# Side-chain chemistry of a minibinder for the small subunit of nitrite reductase

This site on the nitrite reductase (NADH) small subunit poses a problem of mixed chemistry. Its strands expose small aliphatic side chains, while acidic, basic and aromatic residues lie around them. A binder has to cover the nonpolar surface without leaving the nearby polar groups buried and unpaired.

Target sequence: MTVILDREKLMGAPTASGWHRVCAIDELEPAWGEAALVGGKQVALFRTTPDEVLAVSQQDPATLSNVMARGIVGSRGSRPTIASPLHKEVYDLETGECFTNPELRLASYATRLVDGYVEVAV

Starting minibinder, 69 residues: MIKLFLTFEDEEEAIEMGEKIESSGLKDIKVKLYEGNGLIVEASEETKKKLREFMRKQGEKNSLIPVVN

Predicted starting complex, target first:
Amino acid sequence: MTVILDREKLMGAPTASGWHRVCAIDELEPAWGEAALVGGKQVALFRTTPDEVLAVSQQDPATLSNVMARGIVGSRGSRPTIASPLHKEVYDLETGECFTNPELRLASYATRLVDGYVEVAV
Amino acid sequence: MIKLFLTFEDEEEAIEMGEKIESSGLKDIKVKLYEGNGLIVEASEETKKKLREFMRKQGEKNSLIPVVN
């Protein structure tokens, strides 16, 4: 594994971690799913609170279609969820766990908020 | 010029919106299909603002997030 020894820090560089700056959080409308193309992957973003964004794959594992940003956001208890627009499959937005079929898992990605910008690790 | 990513339910919707964008009268804009159900739109920052308003008039809720490498 090659570590980039650019100038000052070895572990703060995004090139080794896969972190991508996507957009300002204020550009995301609450309650709507938003699609982004990040590092060649289609990512669905959900602004679930004023200061929190969750990221999952656009690809619904049940159908292999890139539609998750168009799903319905909900909750089961304190767990935020996303329901596929194509079927009854409901996924945990944080873990990708499918509540209706334990054999399915929606890919989920780490997110962070840096200086008001959403970054996603894909 | 910036590249924006839009997504739709399927290719037919992406094509239809692409055609609407191309016939909209917006300047300095290029539209290309991406992976069946998406569009990549190249536009200036000024045209992006007008594109957002156009998309909302069409009932489309895309946020026009720039493509990220």

Nothing was tested at the bench; all structures and effects on binding were computed. Each candidate carried a single swap in the binder and was ranked against the running best from which it was made.

## The strand face and its flanking loops

With I40W, the predicted association of the binder with the target seemed to deteriorate. I40, on the binder's third strand, had only grazed target L37, and the tryptophan variant could not be placed reliably on the target. The indole may have been too bulky, although no contacts were available to confirm this. The starting design remained the running best.

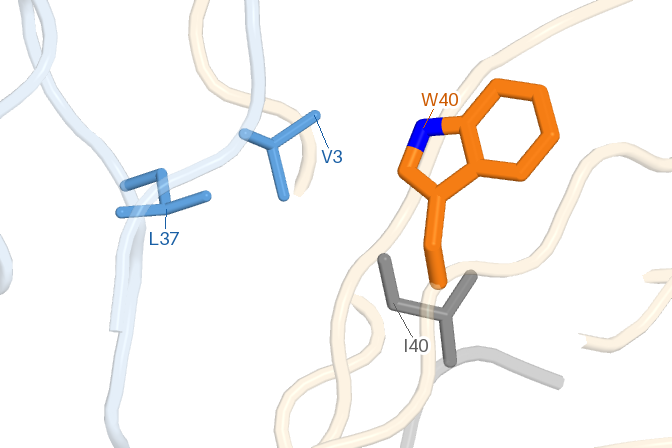
The I40W swap near target V3 and L37, with the old side chain in gray, the new one in orange and target residues in blue. Here and below, any dashes link polar atoms that lie close in one sampled model; some don't hold up in repeat predictions, and the text doesn't count them.

The K61R variant was predicted to be a better binder than the running best, and the swap was carried forward. Both lysine and arginine at this loop position lay against target W32. The flat guanidinium group may suit an indole ring better than an ammonium group does, but the unchanged contact left that unproven.

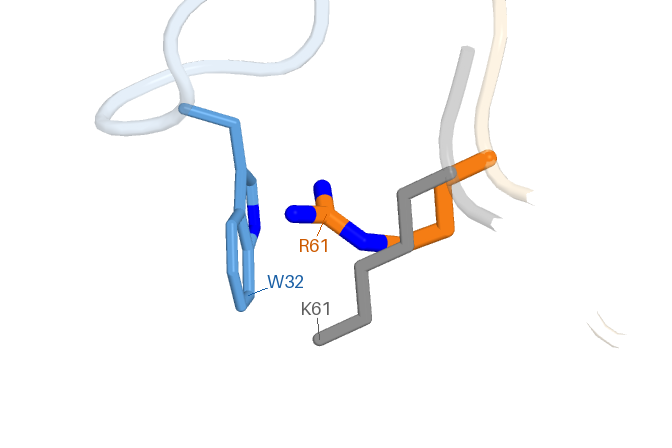
The K61R swap beside target W32.

Judged against the running best, the F5L variant's modelled hold on the target was neither firmer nor looser. From the first strand, leucine covered the same target residues as phenylalanine: A35, A36, L37 and Q42. Elsewhere, binder E35 gained a hydrogen bond to target N66, and binder V68 lost touch with target V22. The patch apparently did not require an aromatic ring, though F5 was retained.

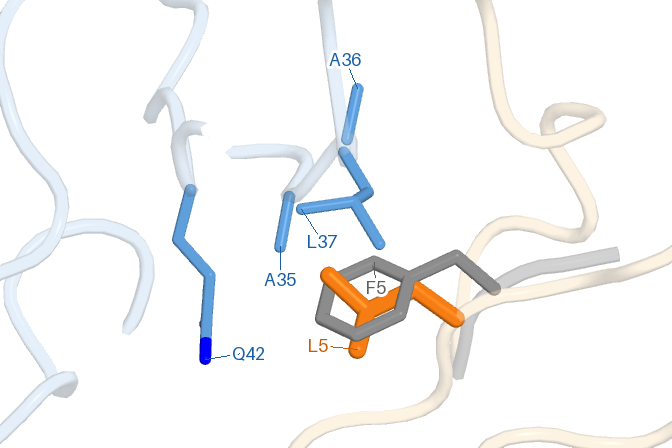
The F5L swap with target A35, A36, L37 and Q42.

In silico, the F5V variant's affinity declined sharply relative to the running best, and the swap was dropped. No dependable binding geometry emerged. Valine is shorter than phenylalanine or leucine and branches next to the backbone, so it probably could not span the patch that both had covered.

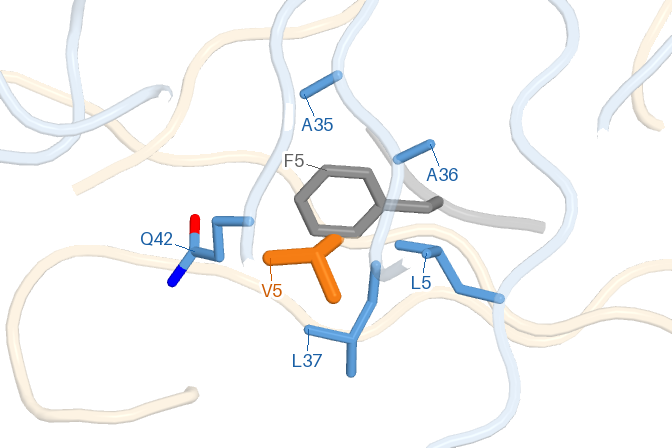
The F5V swap with target L5, A35, A36, L37 and Q42.

With V68M, the computed association seemed to deteriorate severely, so valine stayed. Near the binder's C terminus, V68 had nestled against target H20, V22 and V38 while its backbone hydrogen-bonded to those of target L37 and G39. The methionine variant gave no trustworthy complex. A longer, more flexible side chain may have been incompatible with such close backbone pairing.

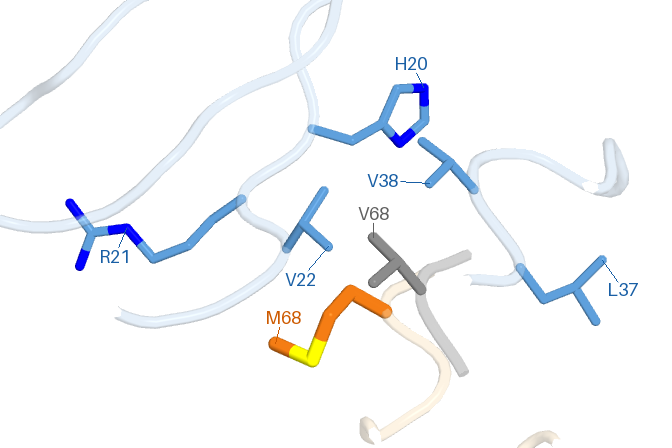
The V68M swap among target H20, R21, V22, L37 and V38.

## Around target R70 and L37

The E9L variant was modelled as a better binder than the running best and replaced it. The glutamate, in a binder loop, had made only glancing contact with target V67 and R70, whereas leucine rested on R70 and P85. A nearby arginine does not always call for an acid: its methylene groups, together with the proline ring, plausibly offered a nonpolar surface.

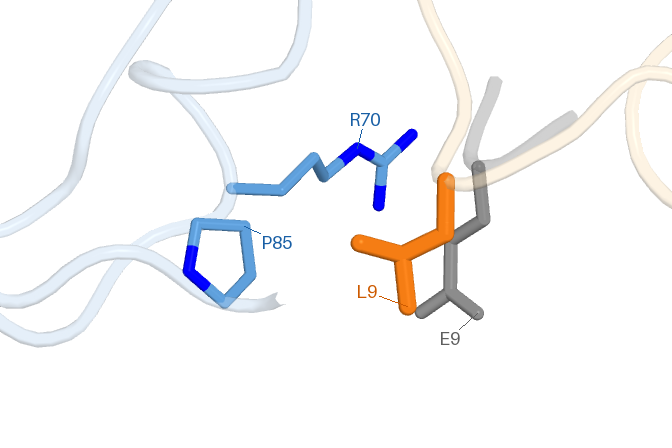
The E9L swap beside target R70 and P85.

Against the running best, the L9V variant's predicted hold was neither firmer nor looser, and L9 was kept. Valine still met target P85 but no longer reached R70, while binder T7 exchanged its backbone hydrogen bond to R70 for a packing contact. Either aliphatic residue appeared adequate here.

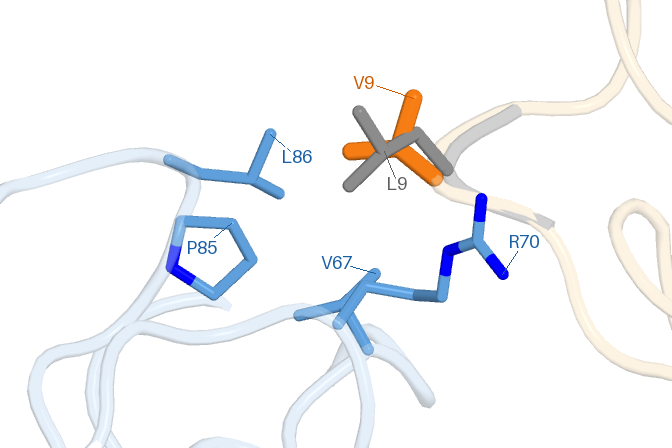
The L9V swap with target V67, R70, P85 and L86.

The computed affinity of the Y34F variant was on par with the running best. Both rings leaned on target L37 from the binder's second strand, suggesting that the hydroxyl contributed little. Y34 remained in the binder.

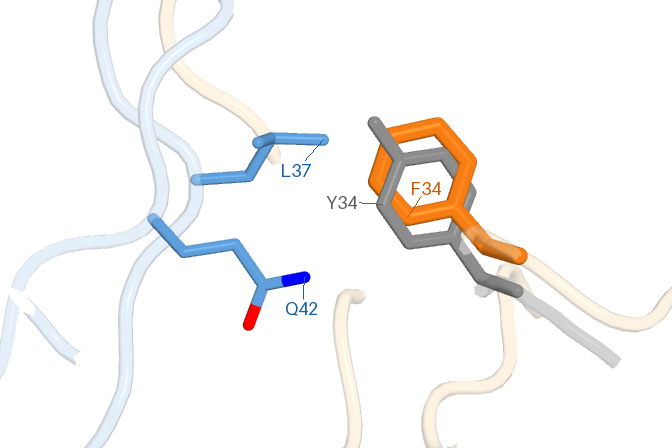
The Y34F swap near target L37 and Q42.

With T7M, the modelled association seemed to deteriorate, and the candidate was set aside. On the first strand, T7 had touched target A35, hydrogen-bonded to Q58 and made a backbone hydrogen bond to R70. Methionine added packing against target V67 and R70 but gave up the bond to Q58. Binder L9 also moved from target P85 to V67, and binder S63 lost its backbone hydrogen bond to target E34. The added nonpolar contact apparently did not repay these losses.

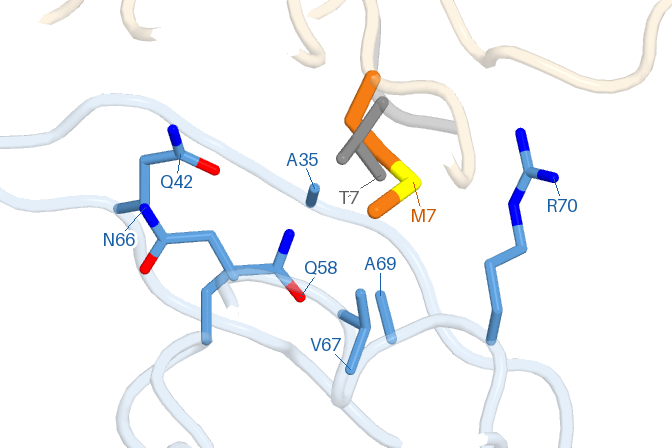
The T7M swap with target residues including A35, Q58, V67 and R70.

The F8D variant was predicted to be a far worse binder than the running best and was not kept. The loop residue F8 had only brushed target V67 and R70, and aspartate made no lasting contact. The binder shifted, pulling its F5 off target A35 and A36 and its T7 off A35, while its K3, K32 and L33 met target E8, D6 and L5, respectively. Phenylalanine may have supported the binder's own structure in a way that a small, charged residue could not.

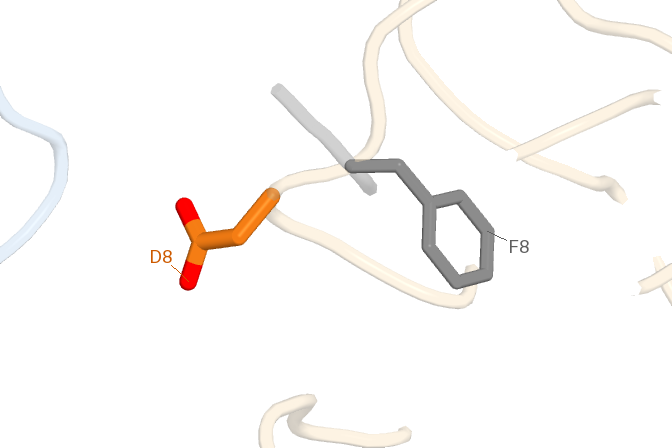
The F8D swap, with the old binder laid onto the new pose and no target residue close enough to be drawn.

Judged against the running best, the T7S variant's computed hold was firmer, and the swap was adopted. Serine gave up contact with target A35 but preserved the hydrogen bonds to Q58 and R70, and binder L9 gained contact with target V67. Taken with the methionine result, this suggested a tight polar site where a hydroxyl fitted best with little bulk attached.

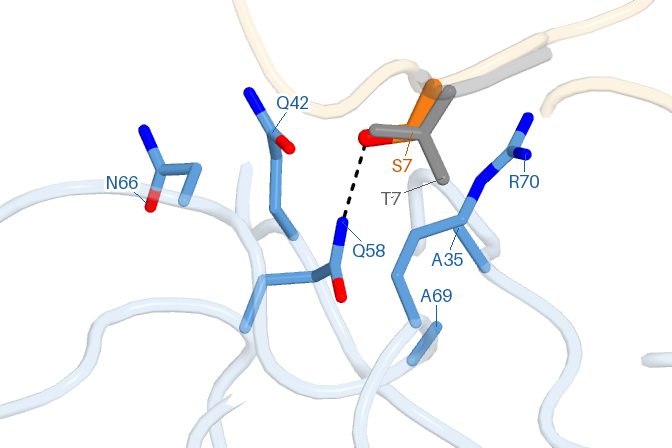
The T7S swap with target residues including A35, Q58 and R70.

## The acidic patch and the interface margins

In silico, the S63R variant's affinity improved over the running best, and this candidate took its place. The loop serine had packed against target E34 and hydrogen-bonded both to it and to the backbone of E27. Arginine lay along both glutamates, keeping only the backbone hydrogen bond to E34. Next door, binder N62 gained contact with target W32 and hydrogen bonds to E34 and the G33 backbone. Positive charge probably suited this acidic surface, although R63 formed no salt bridge.

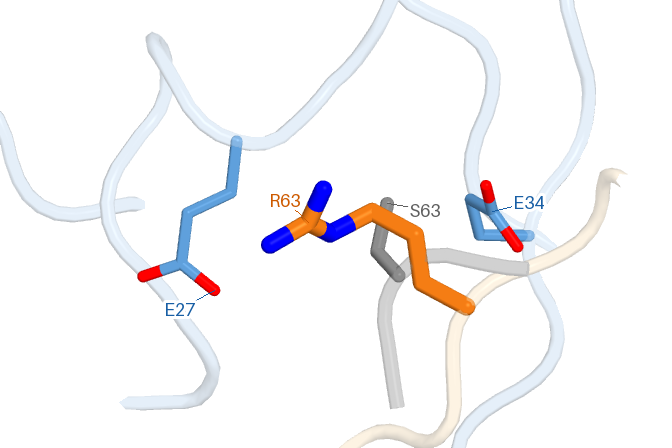
The S63R swap beside target E27 and E34.

With R63F, the predicted association seemed to deteriorate, so arginine stayed. Phenylalanine still touched target E27 but lost both the packing and the backbone hydrogen bond with E34. A salt bridge that binder R61 had by then formed with target E29 also disappeared. Bulk alone appeared to be a poor match for these carboxylates.

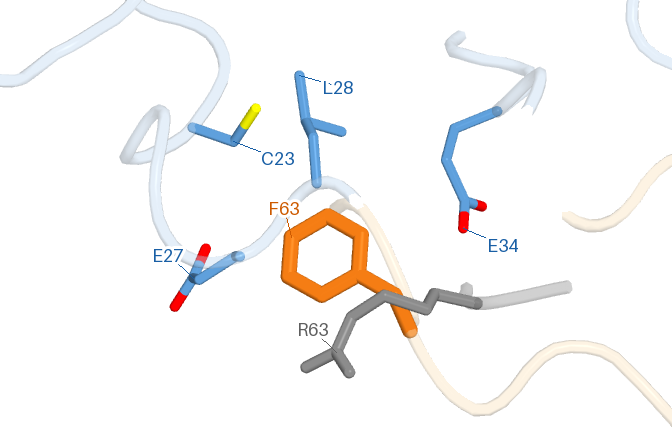
The R63F swap with target C23, E27, L28 and E34.

The I40Y variant was expected to be as good a binder as the running best, and I40 was retained. Tyrosine settled against target L37, which isoleucine had scarcely reached, while binder R63 lost contact with target E27. The position thus seemed to accommodate a single ring more readily than the fused rings of tryptophan, without any net benefit.

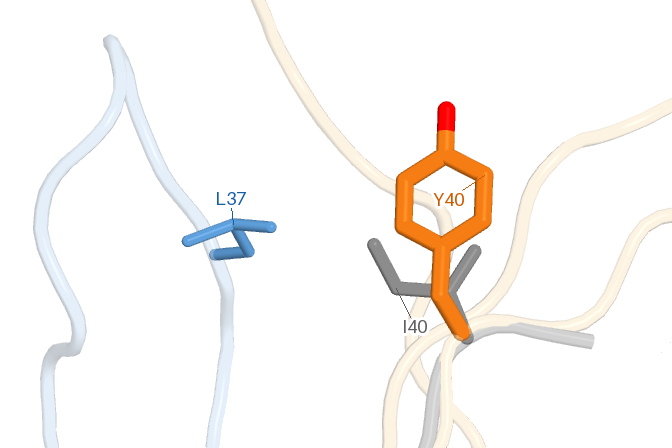
The I40Y swap beside target L37.

Compared with the running best, the N69D variant's modelled hold was looser, and the swap was discarded. The binder's terminal asparagine had made a backbone hydrogen bond to target H20, whereas aspartate only skimmed H20 and G39. An extra negative charge beside the terminal carboxylate may have favored solvent exposure over pairing.

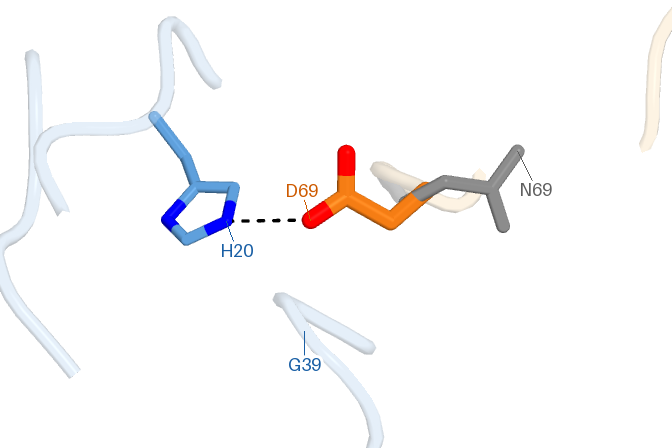
The N69D swap near target H20 and G39.

The predicted affinity of the I65W variant was on par with the running best, so I65 stayed. This loop residue had rested on target A36; tryptophan instead reached C23, E27, L28 and E34 and hydrogen-bonded to E34. Binder L33 and Y34 also met target L5 and L10, respectively. However, binder R63 lost its packing on both glutamates, and binder N62 traded a hydrogen bond to target E34 for one to W32. The gains and losses plausibly cancelled.

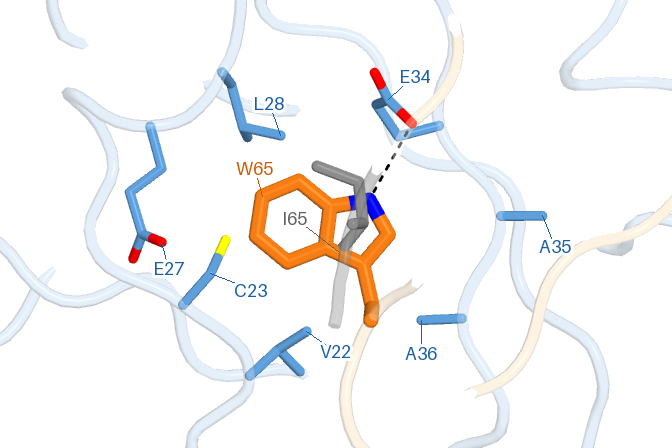
The I65W swap with target residues including C23, E27, L28, E34 and A36.

With E60W, the computed association seemed to deteriorate, and glutamate was kept. Binder E60 had formed a salt bridge from its loop to target R70, whereas tryptophan found no stable partner. Binder E13 paired with R70 instead, but binder S7 lost its backbone hydrogen bond to R70, and binder R61 its salt bridge to target E29. The original ion pair may have helped to align these other contacts.

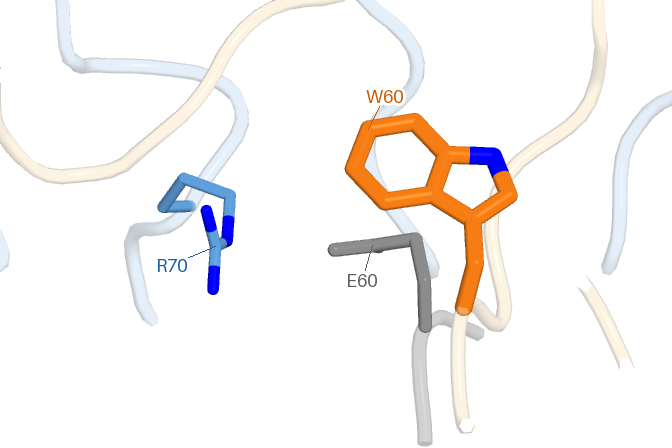
The E60W swap beside target R70.

## The interface as a whole

The best design overall combined T7S, E9L, K61R and S63R. It was predicted to bind far better than the starting design, and its interface was modelled with confidence.

Final sequence: MIKLFLSFLDEEEAIEMGEKIESSGLKDIKVKLYEGNGLIVEASEETKKKLREFMRKQGERNRLIPVVN

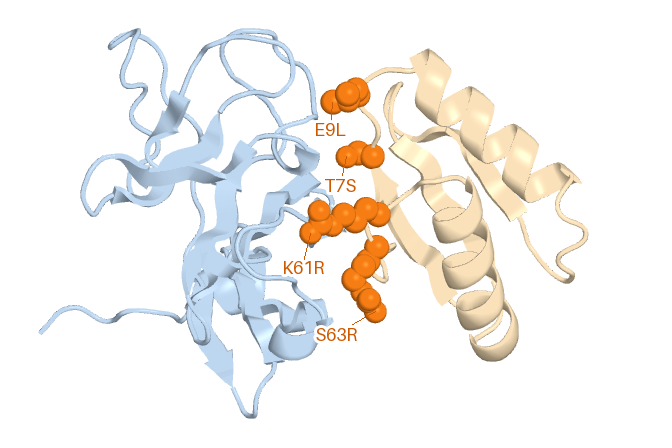
The whole final complex, with the target in pale blue, the binder in pale orange and the side chains that differ from the start as orange spheres.

The predictions favored nonpolar cover for the target's strands: phenylalanine or leucine at binder position 5, tyrosine or phenylalanine at 34, and a compact valine at 68, where the backbones paired. Around target R70, they favored a small hydroxyl at binder position 7 to reach target Q58, leucine or valine at 9 against target P85, and glutamate at 60 for the salt bridge. Arginines at binder positions 61 and 63 best suited target W32 and the surrounding glutamates.

The predictions argued against shortening binder position 5 to valine, placing methionine at 7 or 68, introducing aspartate at 8 or 69, and using tryptophan at 40 or 60 or phenylalanine at 63. Extra contact from tyrosine at 40 or tryptophan at 65 brought no expected gain, so larger side chains appeared worthwhile only where their chemistry matched the surface and the neighboring interactions survived.